Side-chain substitutions in a nanobody against a NUMOD4 domain-containing protein

A surface that mixes charged and nonpolar groups poses a chemical problem: a binder must cover the nonpolar groups while replacing the water it strips from the charged ones. This site, on a NUMOD4 domain-containing protein from Prevotellaceae, set several carboxylates beside an arginine and exposed hydrophobic side chains. All structures were modelled, and computation alone decided whether a substitution raised, lowered or preserved binding.

Target sequence: MEEIWKEIKGYEGYYAISNKGRIKSLERIQRNGHRCQERILLLQPNKKNGHLQILLHKDMTYKMFYLKRLVAEHFVDNPNPSEFKQVRQIDEDKTNCRADNLEWVDKVTRKKIIDWDYHYYG

Starting nanobody: DVQLQASGGGSVQAGGSLRLSCVASQNISRFNAVGWYRQVPGSQRERVALIYSENIKYAGSVEGRFTISRDNAKNSIYLQMNNLKPEDSAVYYCRASRGREYWGQGTQVTVSS

Predicted starting complex, target first:
Amino acid sequence: MEEIWKEIKGYEGYYAISNKGRIKSLERIQRNGHRCQERILLLQPNKKNGHLQILLHKDMTYKMFYLKRLVAEHFVDNPNPSEFKQVRQIDEDKTNCRADNLEWVDKVTRKKIIDWDYHYYG
Amino acid sequence: DVQLQASGGGSVQAGGSLRLSCVASQNISRFNAVGWYRQVPGSQRERVALIYSENIKYAGSVEGRFTISRDNAKNSIYLQMNNLKPEDSAVYYCRASRGREYWGQGTQVTVSS
């Protein structure tokens, strides 16, 4: 899969995101005159749920985003946005945020132990 | 709505083969993912094989022995199971997803030593 980059909506000129689940800060001249070079950002898993997160900075504020949702919002068609409001990894690997591993869904369901008596009789 | 009908289970001796089939009530090319899962009583349902986009993934315990395929013309998903082992005994479920997940009713596979 060829890597494609798009500037992140609301962060144009500051950050871009790829269909391979990478985020980079864009080259720009800071207020103090120093040139910020382009840099691939490091992603951190959320300690409670394990999903990858990124902190983005703009206009003296910081905002935390889940990587899977950012990738899906830029690269994954949503066939029913009114009902499909959640994003799931198809292969169930929380570190795999490639666009081809993401889908818009109506709910994210944890796997459950399925009791044989309950399902087998059905 | 989508209905999945799984079949092809049965009893077989260790080392044998079975082929599971799953027929969908709608065109399977429309799904984001199709696959096979299995469950033993008292355990979590586990992924066995998965097709999504241009990717195929297998559980490590079945890789090299099982082959997932699909036939869009027949709206069918298959699991060829070779060199079966007693630990492969389970109820096998086919699954498809696009915004929602859809499950077959399951088909029992029993492998005797």

Residues are numbered sequentially along each chain, without an antibody numbering scheme. Substitutions always belong to the binder. Each variant was made from, and compared with, the best design so far, called the reference.

1. As a result of Tyr52Asp, predicted affinity fell sharply. In CDR2, Tyr52 had lain against target Ile90, Asp91, Asp100 and Asn101, hydrogen bonding to the last. The variant could not be placed reliably on the target. Aspartate probably failed both by removing a broad ring and by bringing negative charge to an acidic patch.

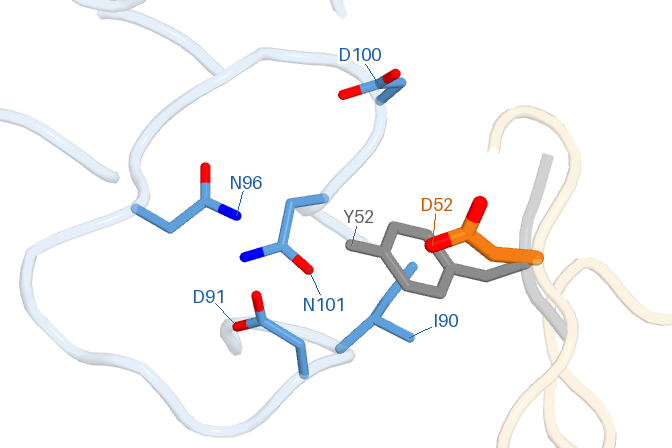
Tyr52Asp overlaid on the earlier pose near target Ile90, Asp91, Asp100 and Asn101, with the old side chain gray, the new one orange and target residues blue. Only one of the repeated predictions is pictured each time, with dashes for its possible hydrogen bonds; some don't hold up in repeat predictions, and the text doesn't count them.

2. The Gly99Pro variant was a weaker predicted binder than the reference. Gly99, in CDR3, had formed a backbone-to-backbone hydrogen bond with target Asp106. Proline instead met target Val105 and Thr109, and its backbone bonded to Arg88. The binder shifted, losing the salt bridges from its Arg100 to target Glu83 and Asp106 and the bond from its Ser97 to target Glu103. A rigid ring probably suited this loop poorly.

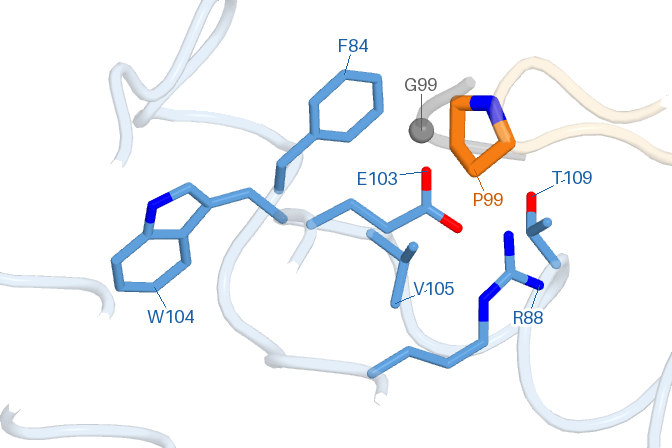
Gly99Pro with target Arg88, Val105 and Thr109.

3. Relative to the reference, Ala33Glu + Arg95Tyr made a far poorer predicted binder. Ala33, in CDR1, had only grazed target Ile90, while Arg95, in CDR3, had sat near the like charge of target Arg88. Any relief of that repulsion was not enough, for no dependable complex emerged. The pair made the binder more negative against an acidic surface, but neither substitution could be blamed separately.

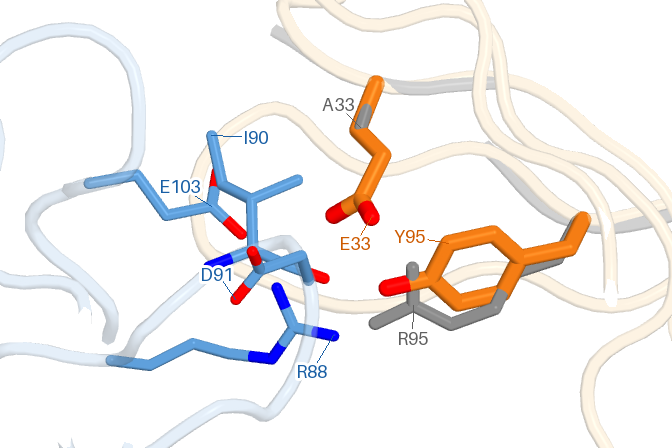
Ala33Glu + Arg95Tyr overlaid on the earlier pose near target Arg88, Ile90 and Glu103.

4. Ser97Asp + Arg100Lys had essentially no effect on predicted binding. In a shifted pose, Asp97 gained a salt bridge to target Arg88 but faced the like charge of Glu103, to which serine had hydrogen bonded. Lys100 kept arginine's bridge to target Glu83 and its contact with Phe84, but touched Asp106 without bridging. Gains and losses apparently cancelled, and the reference stood.

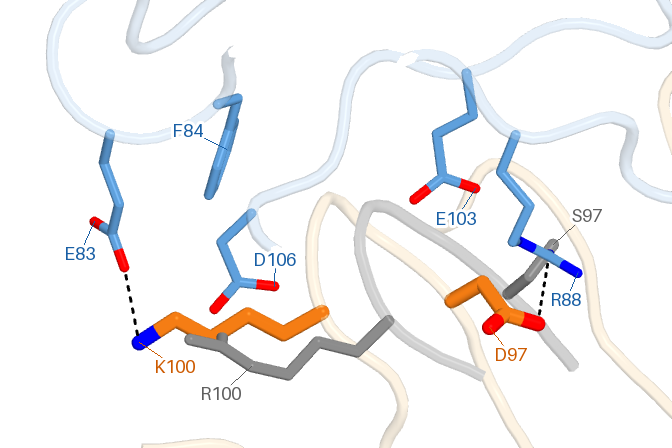
Ser97Asp + Arg100Lys with target Glu83, Phe84, Arg88, Glu103 and Asp106.

5. Carrying Ser53Ala + Ser97Leu, the binder was about unchanged in predicted binding. Ala53, in CDR2, rested more fully against target Asp100 than serine had. Leu97 exchanged the hydrogen bond to target Glu103 for packing against Arg88 and Ile90, while a shift let the binder's Gly99 backbone bond to Glu103. These contacts may have offset the loss, but the pair was not kept.

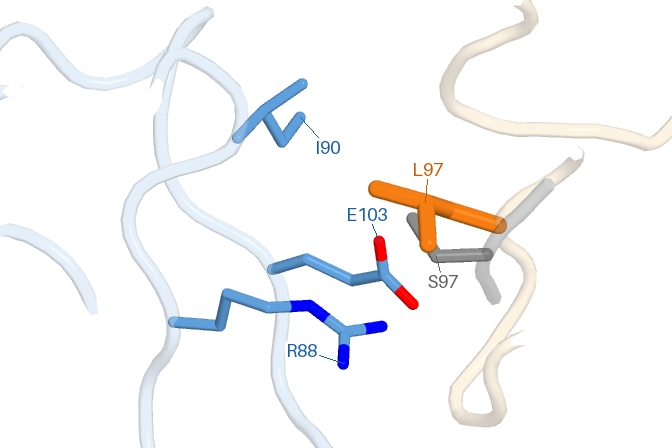
Ser97Leu with target Arg88, Ile90 and Glu103.

6. As a result of Tyr52Val + Ser53Tyr, computed affinity dropped steeply. Valine replaced the ring that had spanned target Ile90, Asp91, Asp100 and Asn101, and tyrosine replaced a serine that only brushed Asp100. No trustworthy binding geometry was found. Together with variant 1, this suggested that the ring mattered at position 52, although crowding by Tyr53 could also have contributed.

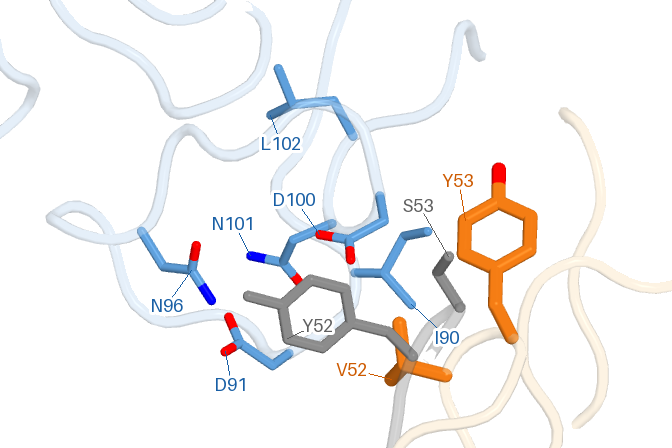
Tyr52Val + Ser53Tyr with target Ile90, Asp91, Asp100 and Asn101.

7. The Asn32Arg variant was a stronger predicted binder than the reference. In CDR1, asparagine had touched and hydrogen bonded to target Glu103. Arginine lay along target Ile90 and Glu103 and reached the backbone of Ala99 and Leu102, its long chain and guanidinium donors apparently suiting exposed carbonyls. The pose adjusted, and the backbones of binder Arg98 and Gly99 bonded to target Glu103. This variant became the reference.

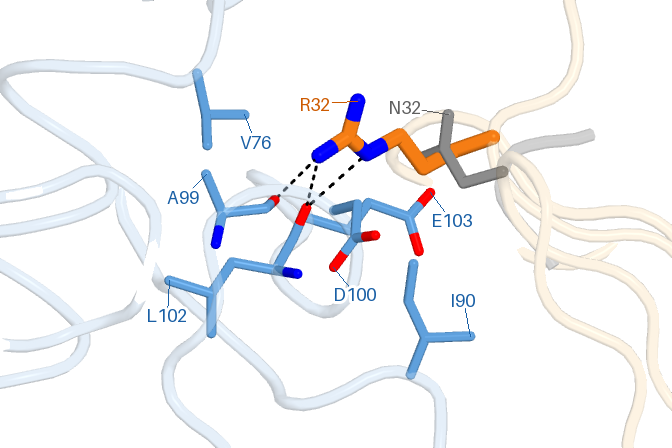
Asn32Arg with target Ile90, Ala99, Leu102 and Glu103.

8. Relative to the reference, Gly99Ile made a much poorer predicted binder. Isoleucine touched target Phe84 and kept glycine's backbone bond to Glu103, but lost the one to Asp106. As the binder moved, its Ser97 and Arg98 released target Glu103 and its Arg100 left Phe84. New contacts from binder Tyr37, Arg45 and Tyr52 did not compensate. The branched side chain probably prevented CDR3 from seating closely.

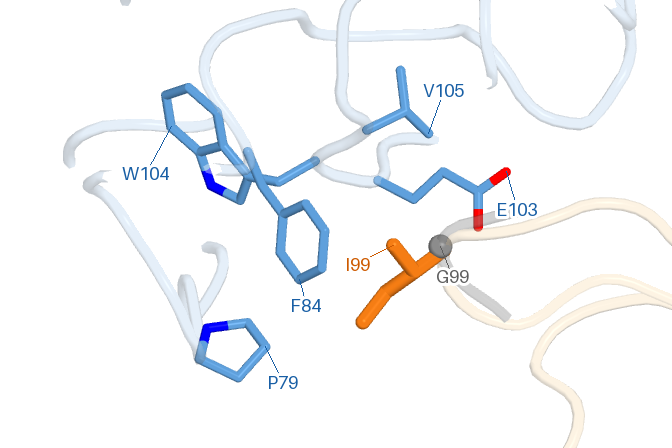
Gly99Ile near target Phe84, Glu103 and Trp104, with the old binder overlaid on the new pose.

9. Ala33Ser + Leu50Tyr improved predicted binding. Both kept their predecessors' partners: target Ile90 for Ser33, and Ile90 and Asp91 for Tyr50 in CDR2. With a shift in pose, binder Arg47 bonded to the target Ile90 backbone and binder Tyr52 to target Asn101, while some contacts with Asp91 and Ile90 were lost. These exchanges did not clearly explain the gain. Both substitutions entered the reference.

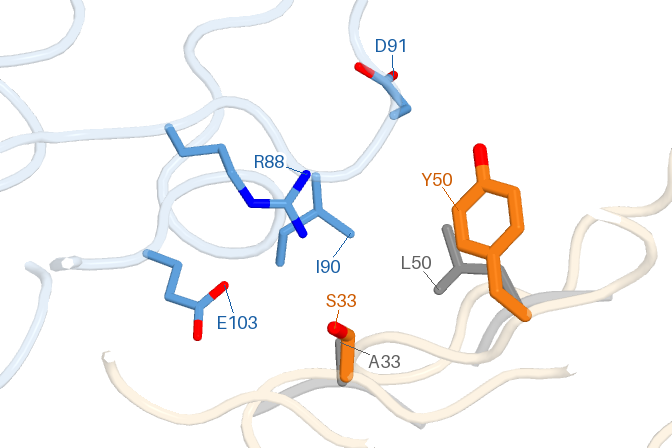
Ala33Ser + Leu50Tyr with target Arg88, Ile90 and Asp91.

10. Carrying the reversion Tyr50Leu, the binder was essentially unchanged in predicted binding. Leucine covered target Ile90 and Asp91 as tyrosine had, and binder Tyr52 and Lys57 regained a hydrogen bond and a salt bridge, respectively, to Asp91. Either residue therefore served, which pointed to Ser33 as the likelier source of the preceding gain. The reference retained Tyr50.

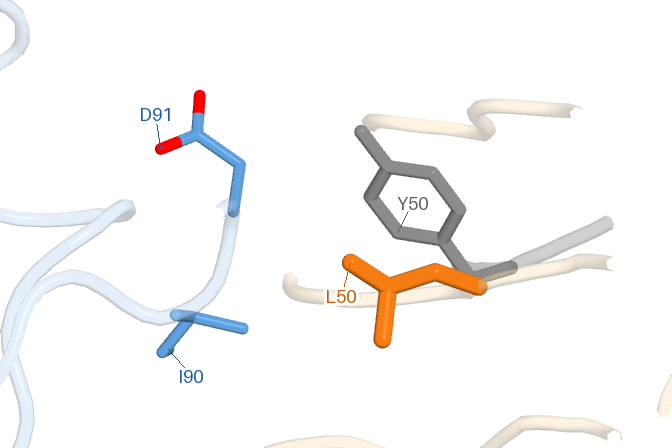
Tyr50Leu with target Ile90 and Asp91.

11. As a result of Glu101Phe, predicted affinity increased. The CDR3 glutamate had made no lasting contact, whereas phenylalanine nestled against target Arg88, Thr109 and Ile113. Binder Ser33 and Ser97 also gained hydrogen bonds to Arg88, although Tyr52 lost its bond to target Asn101. The ring plausibly buried nonpolar surface while holding the target's arginine within reach of the serines. Phe101 was carried forward.

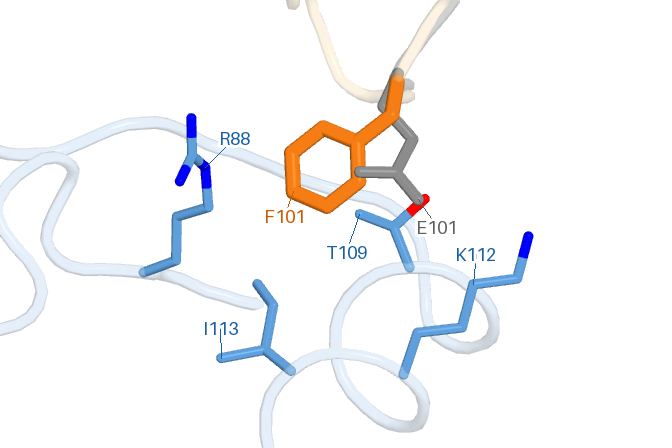
Glu101Phe with target Arg88, Thr109 and Ile113.

12. The Asn55Asp variant was a weaker predicted binder than the reference. Asn55, in CDR2, had hydrogen bonded to target Asp100, but aspartate found no stable partner. The two side chains are nearly identical in shape, so the likely cause was the exchange of an amide donor for a carboxylate that repelled the target's own.

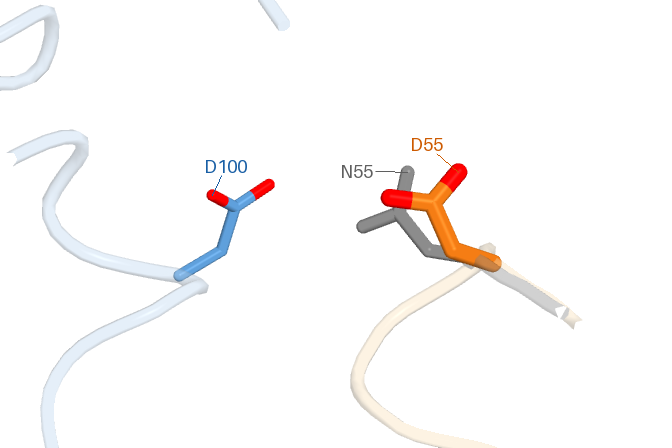
Asn55Asp with target Asp100.

13. Relative to the reference, Tyr50Trp + Gly99Tyr made a far poorer predicted binder. Despite its size, Trp50 only skimmed target Ile90 and Asp91, which tyrosine had covered. Tyr99 met target Pro79, Phe84 and Trp104 and kept the backbone bond to Asp106, but lost that to Glu103. Binder Ser33 and Ser97 also released target Arg88. The result fitted a preference for glycine at 99, though Trp50 may have shared responsibility.

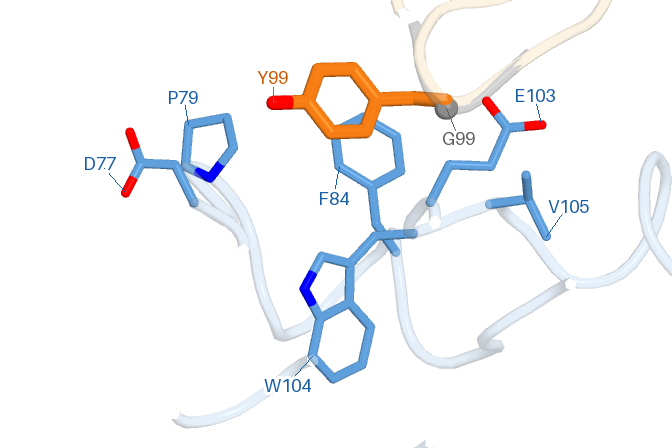
Gly99Tyr with target Pro79, Phe84, Glu103 and Trp104.

14. Ser97Lys greatly weakened predicted binding. Serine had hydrogen bonded to both target Arg88 and Glu103, and with lysine no reliable complex was obtained. Aspartate and leucine had been tolerated here in earlier paired substitutions, so losing the hydroxyl seemed an insufficient explanation. More probably, a long cation fitted badly beside target Arg88, already close to binder Arg95.

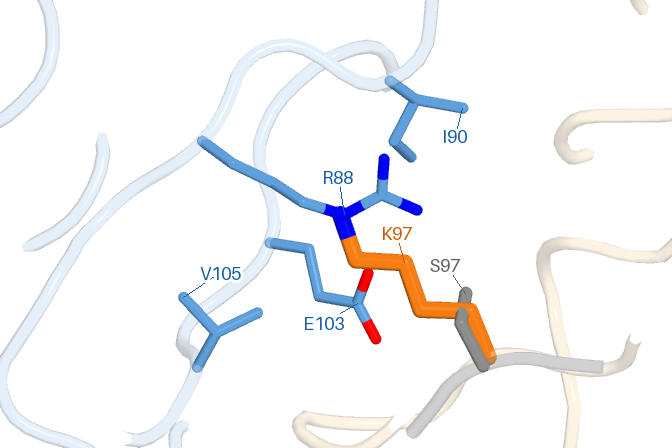
Ser97Lys overlaid on the earlier pose near target Arg88 and Glu103.

15. Carrying Phe101Ala, the binder was impaired in predicted binding. Alanine offered a backbone hydrogen bond to target Thr109 in place of the ring's packing against Arg88, Thr109 and Ile113. The bonds from binder Ser33 and Ser97 to target Arg88 disappeared, as did that from Asn55 to target Asp100. This supported the inference that the ring itself, beyond removal of glutamate's charge, contributed in variant 11.

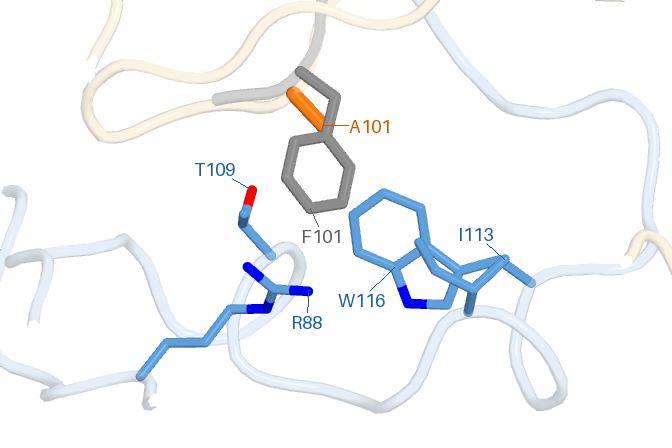
Phe101Ala with target Arg88, Thr109 and Ile113.

16. With Ser53Val, predicted affinity held about level. Valine rested against target Asp100 as serine had, while binder Tyr52 lost its packing with target Asp91. The position appeared to accept small side chains whether polar or not, and serine was retained.

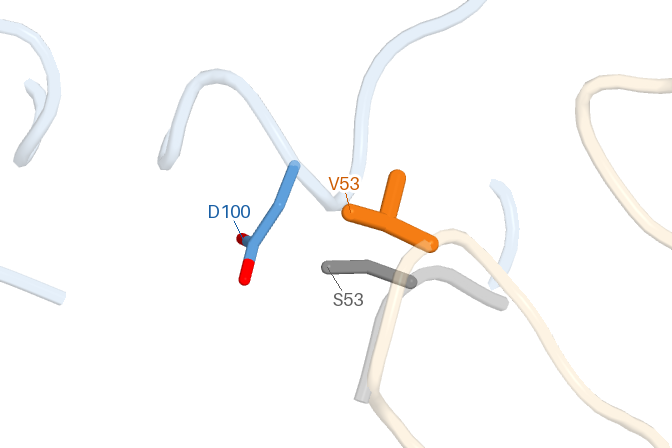
Ser53Val with target Asp100.

The best design was variant 11, which combined Asn32Arg + Ala33Ser + Leu50Tyr + Glu101Phe. It was predicted to bind far better than the starting nanobody, and its interface was modelled with confidence.

Final nanobody: DVQLQASGGGSVQAGGSLRLSCVASQNISRFRSVGWYRQVPGSQRERVAYIYSENIKYAGSVEGRFTISRDNAKNSIYLQMNNLKPEDSAVYYCRASRGRFYWGQGTQVTVSS

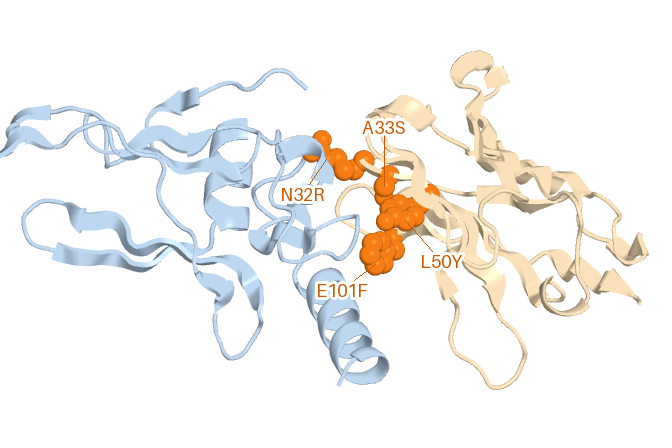
The whole final complex, with the target pale blue, the binder pale orange and side chains that differ from the start as orange spheres.

The predictions favored a binder that covered the target's nonpolar patches and supplied donors to its oxygens. Packing came from tyrosine at binder position 52 and tyrosine or leucine at 50, over target Ile90 and Asp91, and from phenylalanine at 101, against target Arg88, Thr109 and Ile113. Favored donors were binder Arg32, reaching the target backbone at Ala99 and Leu102, and binder Asn55, facing target Asp100. A cation at binder position 100 paired with target Glu83, and arginine also with Asp106. Serines at 33 and 97 engaged target Arg88, though 97 tolerated some alternatives, and glycine at 99 let the binder's backbone meet target Glu103 and Asp106. The predictions disfavored carboxylates at binder positions 52 and 55, lysine at 97, loss of the rings at 52 and 101, and every replacement tried for Gly99.